Nanobody side-chain replacements against a Microvirga DUF3806 protein

The target was the DUF3806 domain-containing protein from Microvirga: MWFRRNQERALRSLLSRIEAASEPTNNLVAEVLQQACPRLQAAPKPNDLVRRLIAAEAWVDLGFWLIGWELPDWVIHRLSCDDRRWTCSICVRGLAINWIEDVAEFQHDNPSLAILGALVQAQLRKIQGPVPSNVTPFRRTGRRGTNRVSNDAER

The starting binder was this nanobody, numbered sequentially rather than by an antibody scheme: QVQLVESGGGMVQPGGSLRLSCAASGFTEIVLYESWVRRAPGKGPEWVSVIFASGRFTSYADSVEGRFTISRDNAKNTLYLQMNSLKPEDTALYYCARAPAGGGPGLPSYWGQGTQVTVSS

In silico complex, binder last:
Amino acid sequence: MWFRRNQERALRSLLSRIEAASEPTNNLVAEVLQQACPRLQAAPKPNDLVRRLIAAEAWVDLGFWLIGWELPDWVIHRLSCDDRRWTCSICVRGLAINWIEDVAEFQHDNPSLAILGALVQAQLRKIQGPVPSNVTPFRRTGRRGTNRVSNDAER
Amino acid sequence: QVQLVESGGGMVQPGGSLRLSCAASGFTEIVLYESWVRRAPGKGPEWVSVIFASGRFTSYADSVEGRFTISRDNAKNTLYLQMNSLKPEDTALYYCARAPAGGGPGLPSYWGQGTQVTVSS
Repeated sequence: MWFRRNQERALRSLLSRIEAASEPTNNLVAEVLQQACPRLQAAPKPNDLVRRLIAAEAWVDLGFWLIGWELPDWVIHRLSCDDRRWTCSICVRGLAINWIEDVAEFQHDNPSLAILGALVQAQLRKIQGPVPSNVTPFRRTGRRGTNRVSNDAER
Repeated sequence: QVQLVESGGGMVQPGGSLRLSCAASGFTEIVLYESWVRRAPGKGPEWVSVIFASGRFTSYADSVEGRFTISRDNAKNTLYLQMNSLKPEDTALYYCARAPAGGGPGLPSYWGQGTQVTVSS
């Protein structure tokens, strides 16, 4: 319990730093890898693809890859831009049930930071657990971006 | 319905060139990467090349680097492989493959049927 409170605090601090940043930096990305990527950190050796994506400054691609690696049961529901504001929404892949309580969403002017923020938000929600049934479920935005795909999301 | 359709294979002499195409349709998911994979007679699959969603990262197998070029036309939703200076060792069935973003680790989720490339004198 004590470790989970400290981990929750660290992830909230990381979200605040992502929100405040204007663009991804090597230091900020390293914090995401260290604090929000436990499966990657548990690997015995550094991941060669991750190193190469960082070297190429392929931050959107890195964010997509990290979500798939760290959250294999999740899907990217939406990545869209409205009025220069990017929204990334990720959610648990549903069976036959709408499981909206596991939606994680983050907004940012930079598309890479929207994606990384959504990853960190998902990890934070996993620590906090599901929203009680007597509380309004965490809303999915459900807006026009729910099925949109953009390969031009690079900043 | 999701489809990947390869074309452009054929027979060519050593030193020749071919351009493979892979037309994609029916995809609604965000793409993480697209790749070319080949299977030579009697061998397992070999990754040939990959291009990631942003276009900022591409990679090639050592055996084809400098000779093959992967590219993508987003308006046509088509992936290409320009193959130059072809060798008999490049003879294989060439597949295109697509991996969605956030789809978990492992092999690409979507594959075409393949197009045959034969390099012989």

Every structure and change in binding described here was computed, and none was measured.

1. The first mutant carried I30Q in the binder's CDR1, where the isoleucine had rested against target residues F64, I76 and L79. It underperformed the starting design, its parent, by a wide margin in silico. No reliable pose emerged, probably because a polar amide was a poor partner for that hydrophobic patch. I30 stayed.

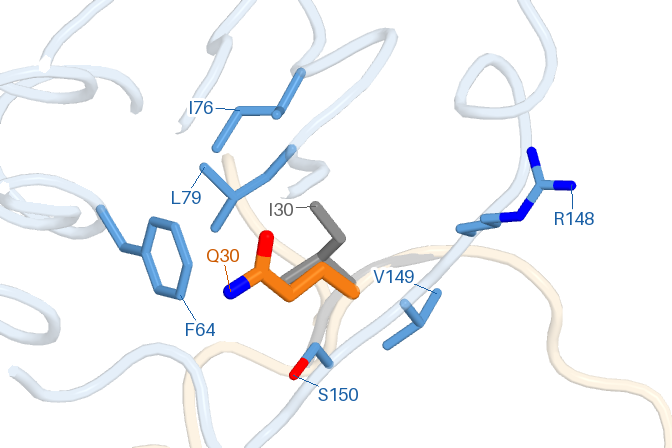
I30Q laid onto the parent's pose near target F64, I76 and L79, with the old side chain gray, the new one orange and target residues blue. In every panel, a dashed line is a polar contact in that particular model; only those that persist from model to model count as bonds in the text.

2. F57I replaced a CDR2 phenylalanine that lay against L49, R52 and L53 on a target helix. Predicted affinity fell sharply, and the mutant could not be placed with confidence. Since isoleucine is also hydrophobic, the site appeared to need something more, perhaps the reach and flat face of the ring.

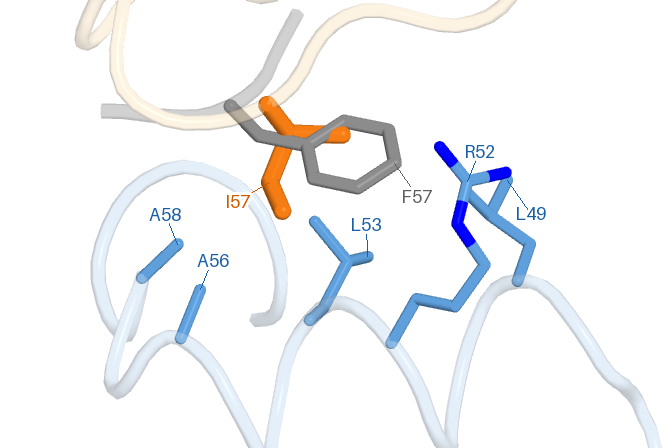
F57I beside target L49, R52 and L53.

3. F57A cut the same ring, the partner of target L49, R52 and L53, down to a methyl group. The calculation strongly disfavored this mutant and gave no dependable binding mode. Alanine presumably left the target's leucines and the aliphatic stem of its arginine uncovered.

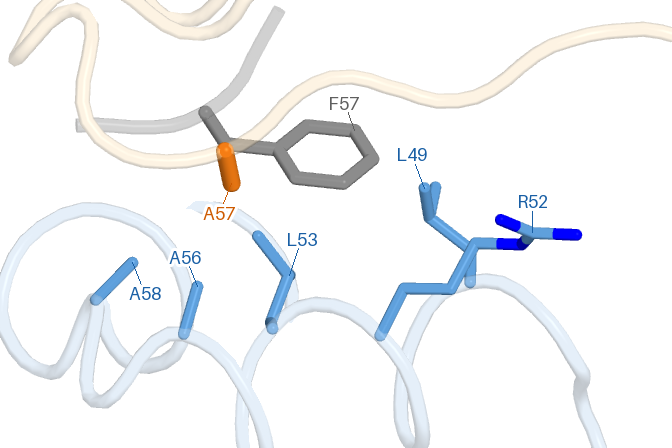
F57A with target L49, R52, L53 and A56.

4. F57H put a smaller, polar ring where the phenylalanine had met target L49, R52 and L53. The mutant fell far below the parent in silico. The histidine touched target A58 instead, and the pose shifted. Binder I30 lost target F64, binder A53 lost its backbone hydrogen bond to target D61, and binder L32 traded target W65 for I76, while binder F52 picked up W65. Aromaticity alone seemed insufficient to hold the binder in register, and F57 was kept.

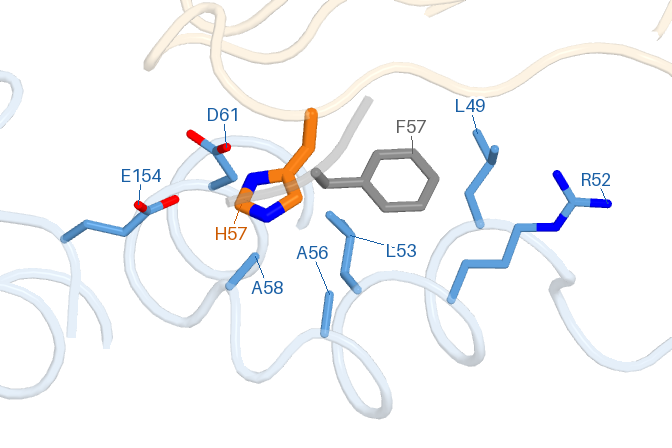
F57H among target L49, R52, L53, A58 and D61.

5. E29W replaced a CDR1 glutamate that had no consistent contact with the target. Predicted affinity fell. The tryptophan found no lasting partner either, but the binder moved, and its CDR3 residue P105 came away from target W69. The local contacts did not explain that movement, and the parent was unchanged.

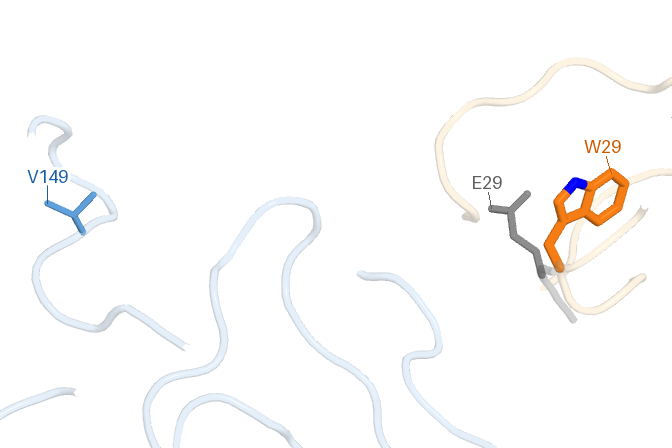
E29W near target V149.

6. I30L+F57S changed both the isoleucine that met target F64, I76 and L79 and the phenylalanine that met target L49, R52 and L53. The pair was heavily disfavored by the calculation, which settled on no trustworthy pose. Given the earlier replacements of F57, a small polar serine could have been enough to cause this, so leucine at binder position 30 could not be judged separately.

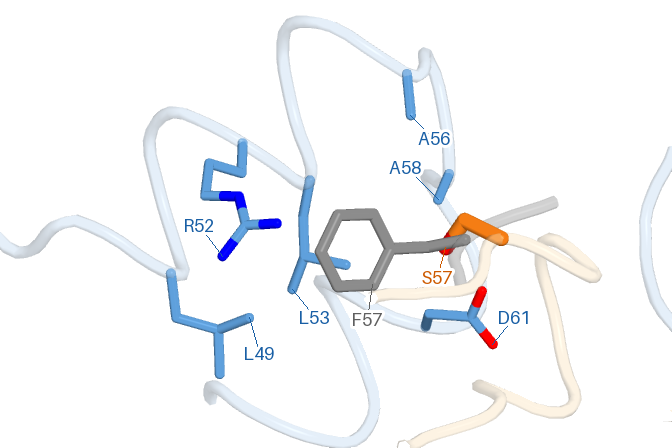
F57S laid onto the parent's pose beside target L49, R52 and L53.

7. G102W added a large side chain to a CDR3 glycine that grazed target F64, I67, G68, W74, V75, I76 and R93. Predicted affinity dropped steeply, and no convincing complex formed in the model. Light contacts all around a glycine can look like a cavity waiting to be filled. Here they more likely meant that the loop lay too close to the target for an indole, or needed a backbone shape that glycine adopts easily.

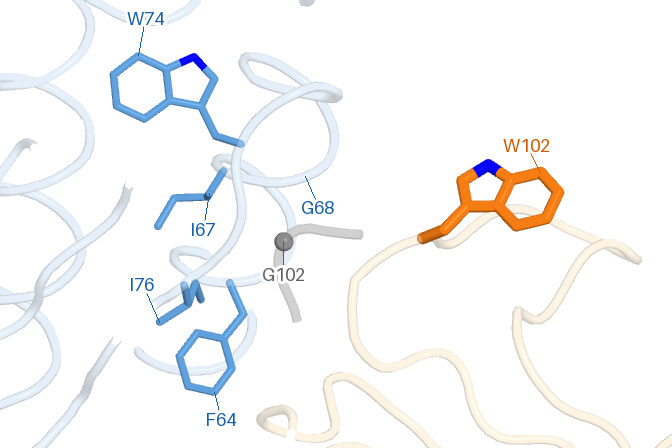
G102W superimposed on the parent's pose among target F64, I67, G68, W74 and I76.

8. E29Y+G104P replaced the CDR1 glutamate, which had no steady partner, and a CDR3 glycine that brushed target G68 and P72. This mutant outperformed the parent in silico and took its place. Y29 lightly touched target N147 and R148, while P104 kept the glycine's faint contacts and added target R93. Next door, binder G103 gained a backbone-to-backbone hydrogen bond with target W74. Proline may have steadied the loop in a useful shape, but neither replacement was tested alone, so the credit belonged to the pair.

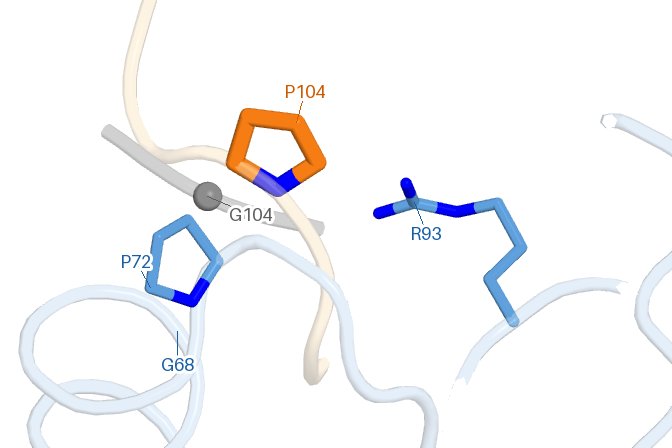
G104P with target G68, P72 and R93.

9. Y29T+G103E altered the new parent's tyrosine, which skimmed target N147 and R148, and the glycine whose backbone bonded to target W74. Predicted affinity was essentially unchanged, and neither replacement was carried forward. T29 had no stable contact, and E103 lost the hydrogen bond and only grazed target G68. Meanwhile, binder P104 settled against target P72 and binder P105 against target W65. Either these gains offset the losses, or the lost contacts had been worth little.

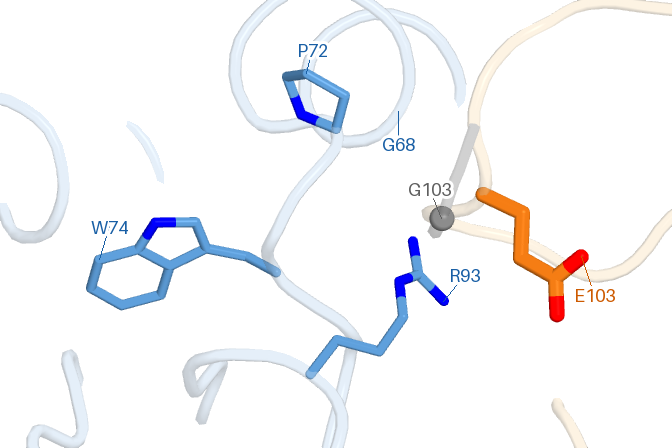
G103E near target G68, P72, W74 and R93.

10. T28Y+G102I enlarged a CDR1 threonine in glancing contact with target R148 and the CDR3 glycine lying close to target F64, I67, G68, W74 and I76. The mutant underperformed badly in silico and had no reliable pose. Crowding at binder position 102 would fit the earlier tryptophan result, since isoleucine branches right next to the backbone, although T28Y may also have contributed.

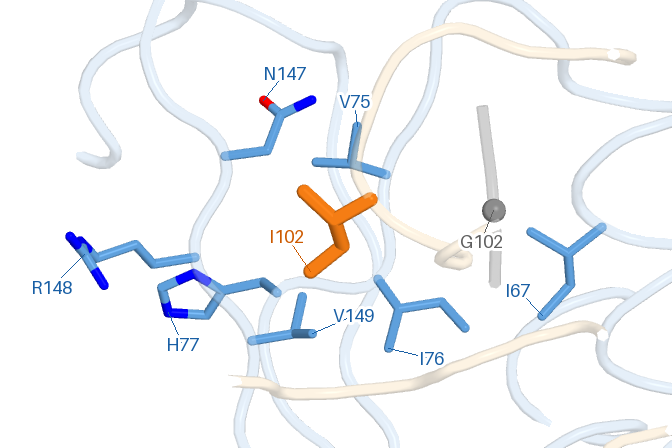
G102I laid onto the parent's pose near target I67, V75 and I76.

11. P105G removed a CDR3 proline that sat against target G68 and W69. The calculation disfavored it, and P105 stayed. G105 made a backbone-to-backbone hydrogen bond with target G68, as did binder G102 with target F64, while binder L32 reached target D61 and binder F52 reached target L53. However, binder A53 and S54 lost their backbone bonds to target D61, and A53 also left target F64. The new bonds apparently did not repay the loss of the proline's packing and of those CDR2 contacts.

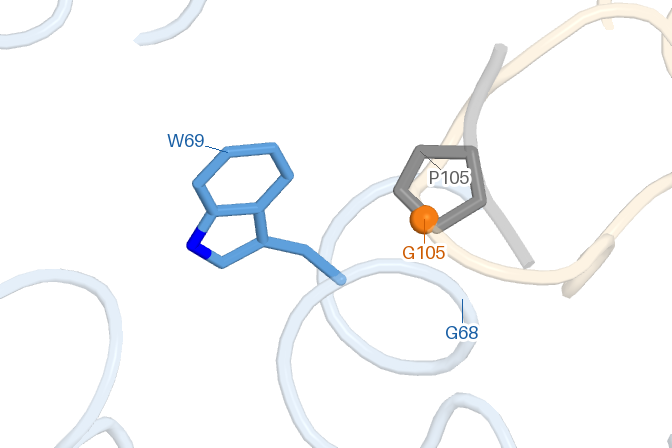
P105G beside target G68 and W69.

12. A53Y enlarged a CDR2 alanine that touched target F64 and bonded through its backbone to target D61. Predicted affinity rose, and the mutant became the parent, now carrying E29Y+A53Y+G104P. The tyrosine preserved the alanine's interactions and extended to target V60. Binder F52 also gained target L53, though binder G103 lost its bond to target W74. The ring probably helped by covering more hydrophobic surface without disturbing the backbone at D61.

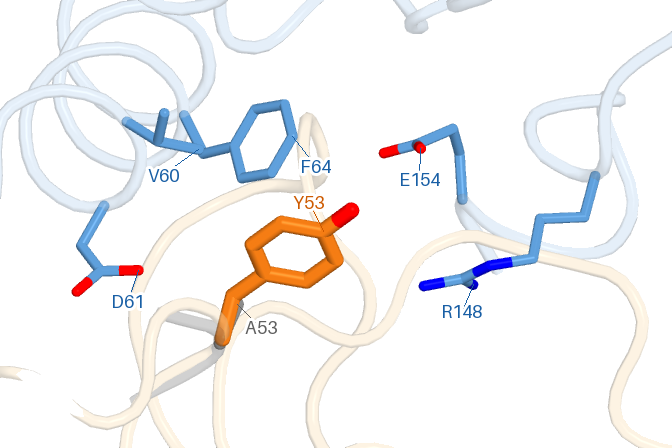
A53Y with target V60, D61 and F64.

13. A101F put a ring on a CDR3 alanine that also lay against target F64. This mutant was strongly disfavored by the calculation. The phenylalanine touched target F64, I67, G68, V75 and I76, and the backbone of binder G102 gained a hydrogen bond to target R93. Yet binder F52 lost target L53, and binder P105 lost target W69. The ring may have acted as a wedge, making contacts of its own at the expense of the fit elsewhere.

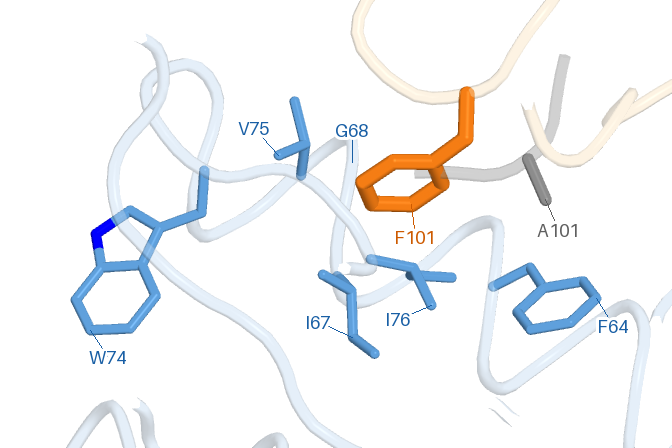
A101F among target F64, I67, G68, V75 and I76.

14. L32W+G102Y replaced the CDR1 leucine that leaned on target F64 and W65, together with the glycine that skirted target F64, I67, G68, W74, V75 and I76. Predicted affinity fell far below the parent's. W32 made no persistent contact, Y102 rested on target I76, and binder F57 lost target A56. Losing the leucine's packing and adding bulk at binder position 102 were both plausible causes, and this mutant could not separate them.

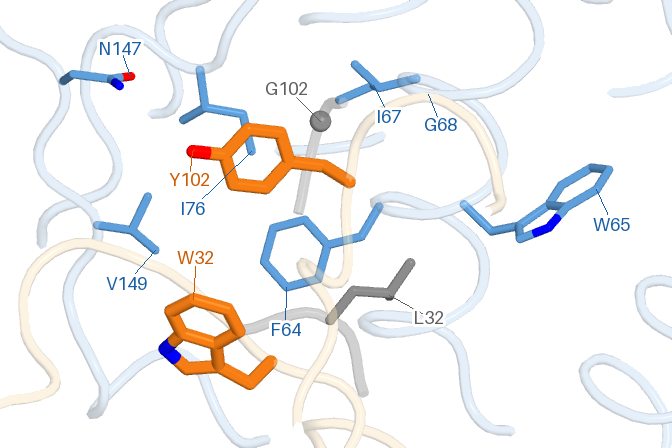
L32W+G102Y with target F64, W65, I67, G68 and I76.

15. I30H+F57N introduced polar side chains in CDR1 and CDR2. In this parent, I30 touched target F64 and V149, while F57 covered target L49, R52, L53 and A56. The mutant greatly underperformed in silico, and its position on the target was uncertain. Each site had already rejected a polar replacement on its own, so lost hydrophobic packing was the likely reason, though the share of each was unknown.

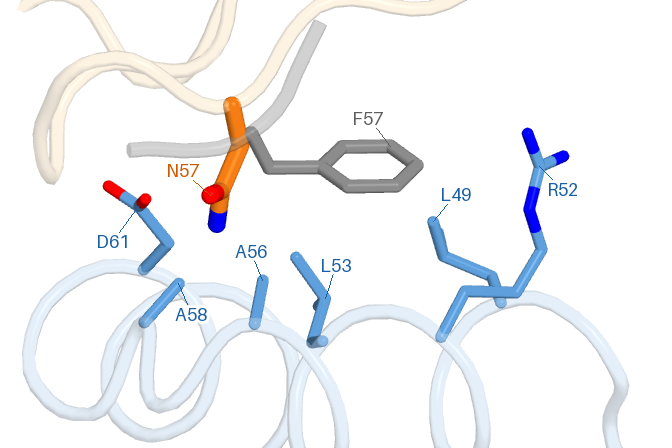
F57N superimposed on the parent's pose beside target L49, R52, L53 and A56.

16. F27Y+Y53R changed a CDR1 phenylalanine that just reached target R148 and the CDR2 tyrosine that covered target V60 and F64 and bonded to D61. The calculation disfavored the pair by a large margin. The pose shifted, and Y27 had no regular partner. R53 kept the backbone bond to target D61 and the contact with F64, but lost V60. Placing a positive charge near the target's aspartate did not appear to make up for lost packing, although F27Y could have shared the blame.

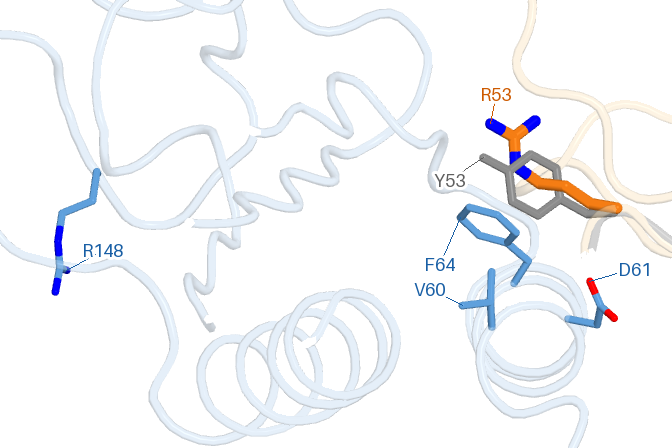
Y53R near target V60, D61, F64 and R148.

17. F52W enlarged a CDR2 ring that nestled against target L49, L53 and D61. A large fall in predicted affinity followed. The tryptophan retained those partners and added target W65, but binder S59 lost its hydrogen bond to target R52. The indole may have been too bulky for CDR2 to seat as before, although such modest contact changes did not fully explain the size of the fall.

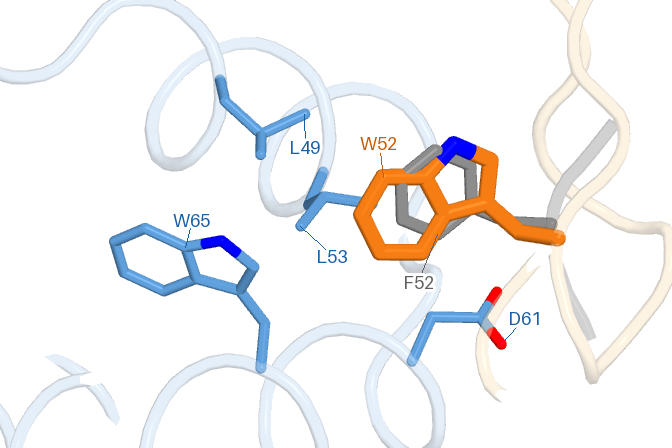
F52W among target L49, L53, D61 and W65.

18. S54N replaced a CDR2 serine that hydrogen-bonded to target D61 through both its backbone and its side chain. The mutant severely underperformed the parent in silico, with no credible pose. Asparagine can also donate hydrogen bonds, but its longer side chain probably could not reproduce the compact arrangement of serine's hydroxyl and backbone around the carboxylate.

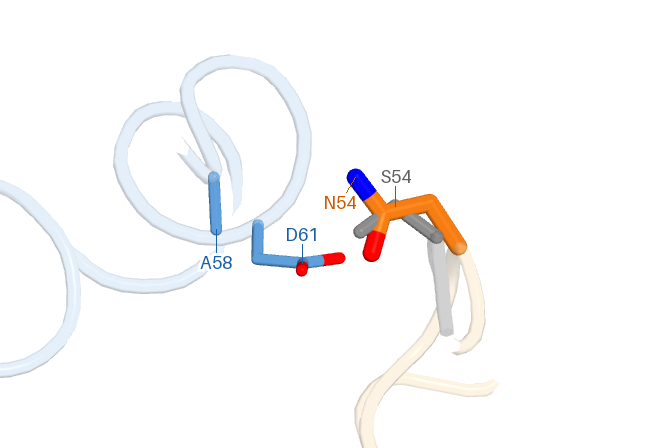
S54N laid onto the parent's pose near target A58 and D61.

The best design overall was mutant 12, which carried E29Y+A53Y+G104P, outperformed the starting nanobody in silico and had a confidently predicted interface.

Its sequence was: QVQLVESGGGMVQPGGSLRLSCAASGFTYIVLYESWVRRAPGKGPEWVSVIFYSGRFTSYADSVEGRFTISRDNAKNTLYLQMNSLKPEDTALYYCARAPAGGPPGLPSYWGQGTQVTVSS

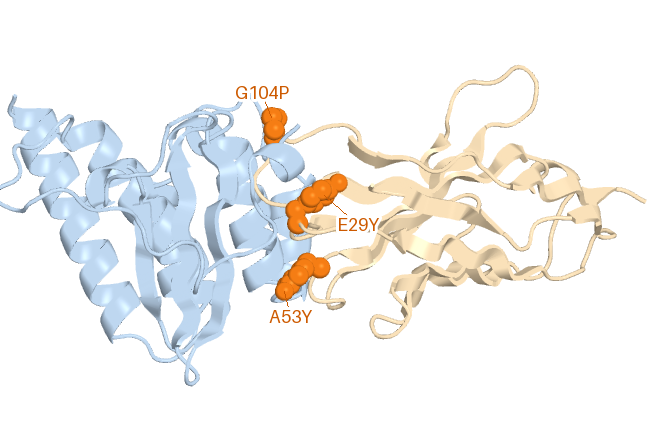
The final complex, with the target pale blue, the binder pale orange and the side chains of E29Y+A53Y+G104P as orange spheres.

Taken together, the predictions favored a binder that covered the target's hydrophobic helical surface and held target D61 with hydrogen bonds. CDR2 carried much of this interface. Phenylalanine was preferred at binder positions 52 and 57, against target L49 and L53, and tyrosine at binder position 53, over target V60 and F64. Serine was preferred at binder position 54, bonding to target D61. Binder S59 bonded to target R52, and binder R56 to the backbone of target E57, though neither was varied.

Around target F64, the calculation favored keeping the binder's aliphatic I30 and L32 and its small A101 and G102, although L32 was replaced only in a pair. Proline was preferred to glycine at binder position 105, against target G68 and W69. Binder Y29 and P104 were favored together, while a joint change at positions 29 and 103 was tolerated.

The predictions argued against polar residues at binder positions 30 and 57, smaller side chains at 57, and extra bulk at 52, 54, 101 or 102. Added contacts alone were a poor guide: the one enlargement favored on its own, A53Y, reached nearby hydrophobic surface while preserving the binder's hydrogen bonds to target D61 and R52.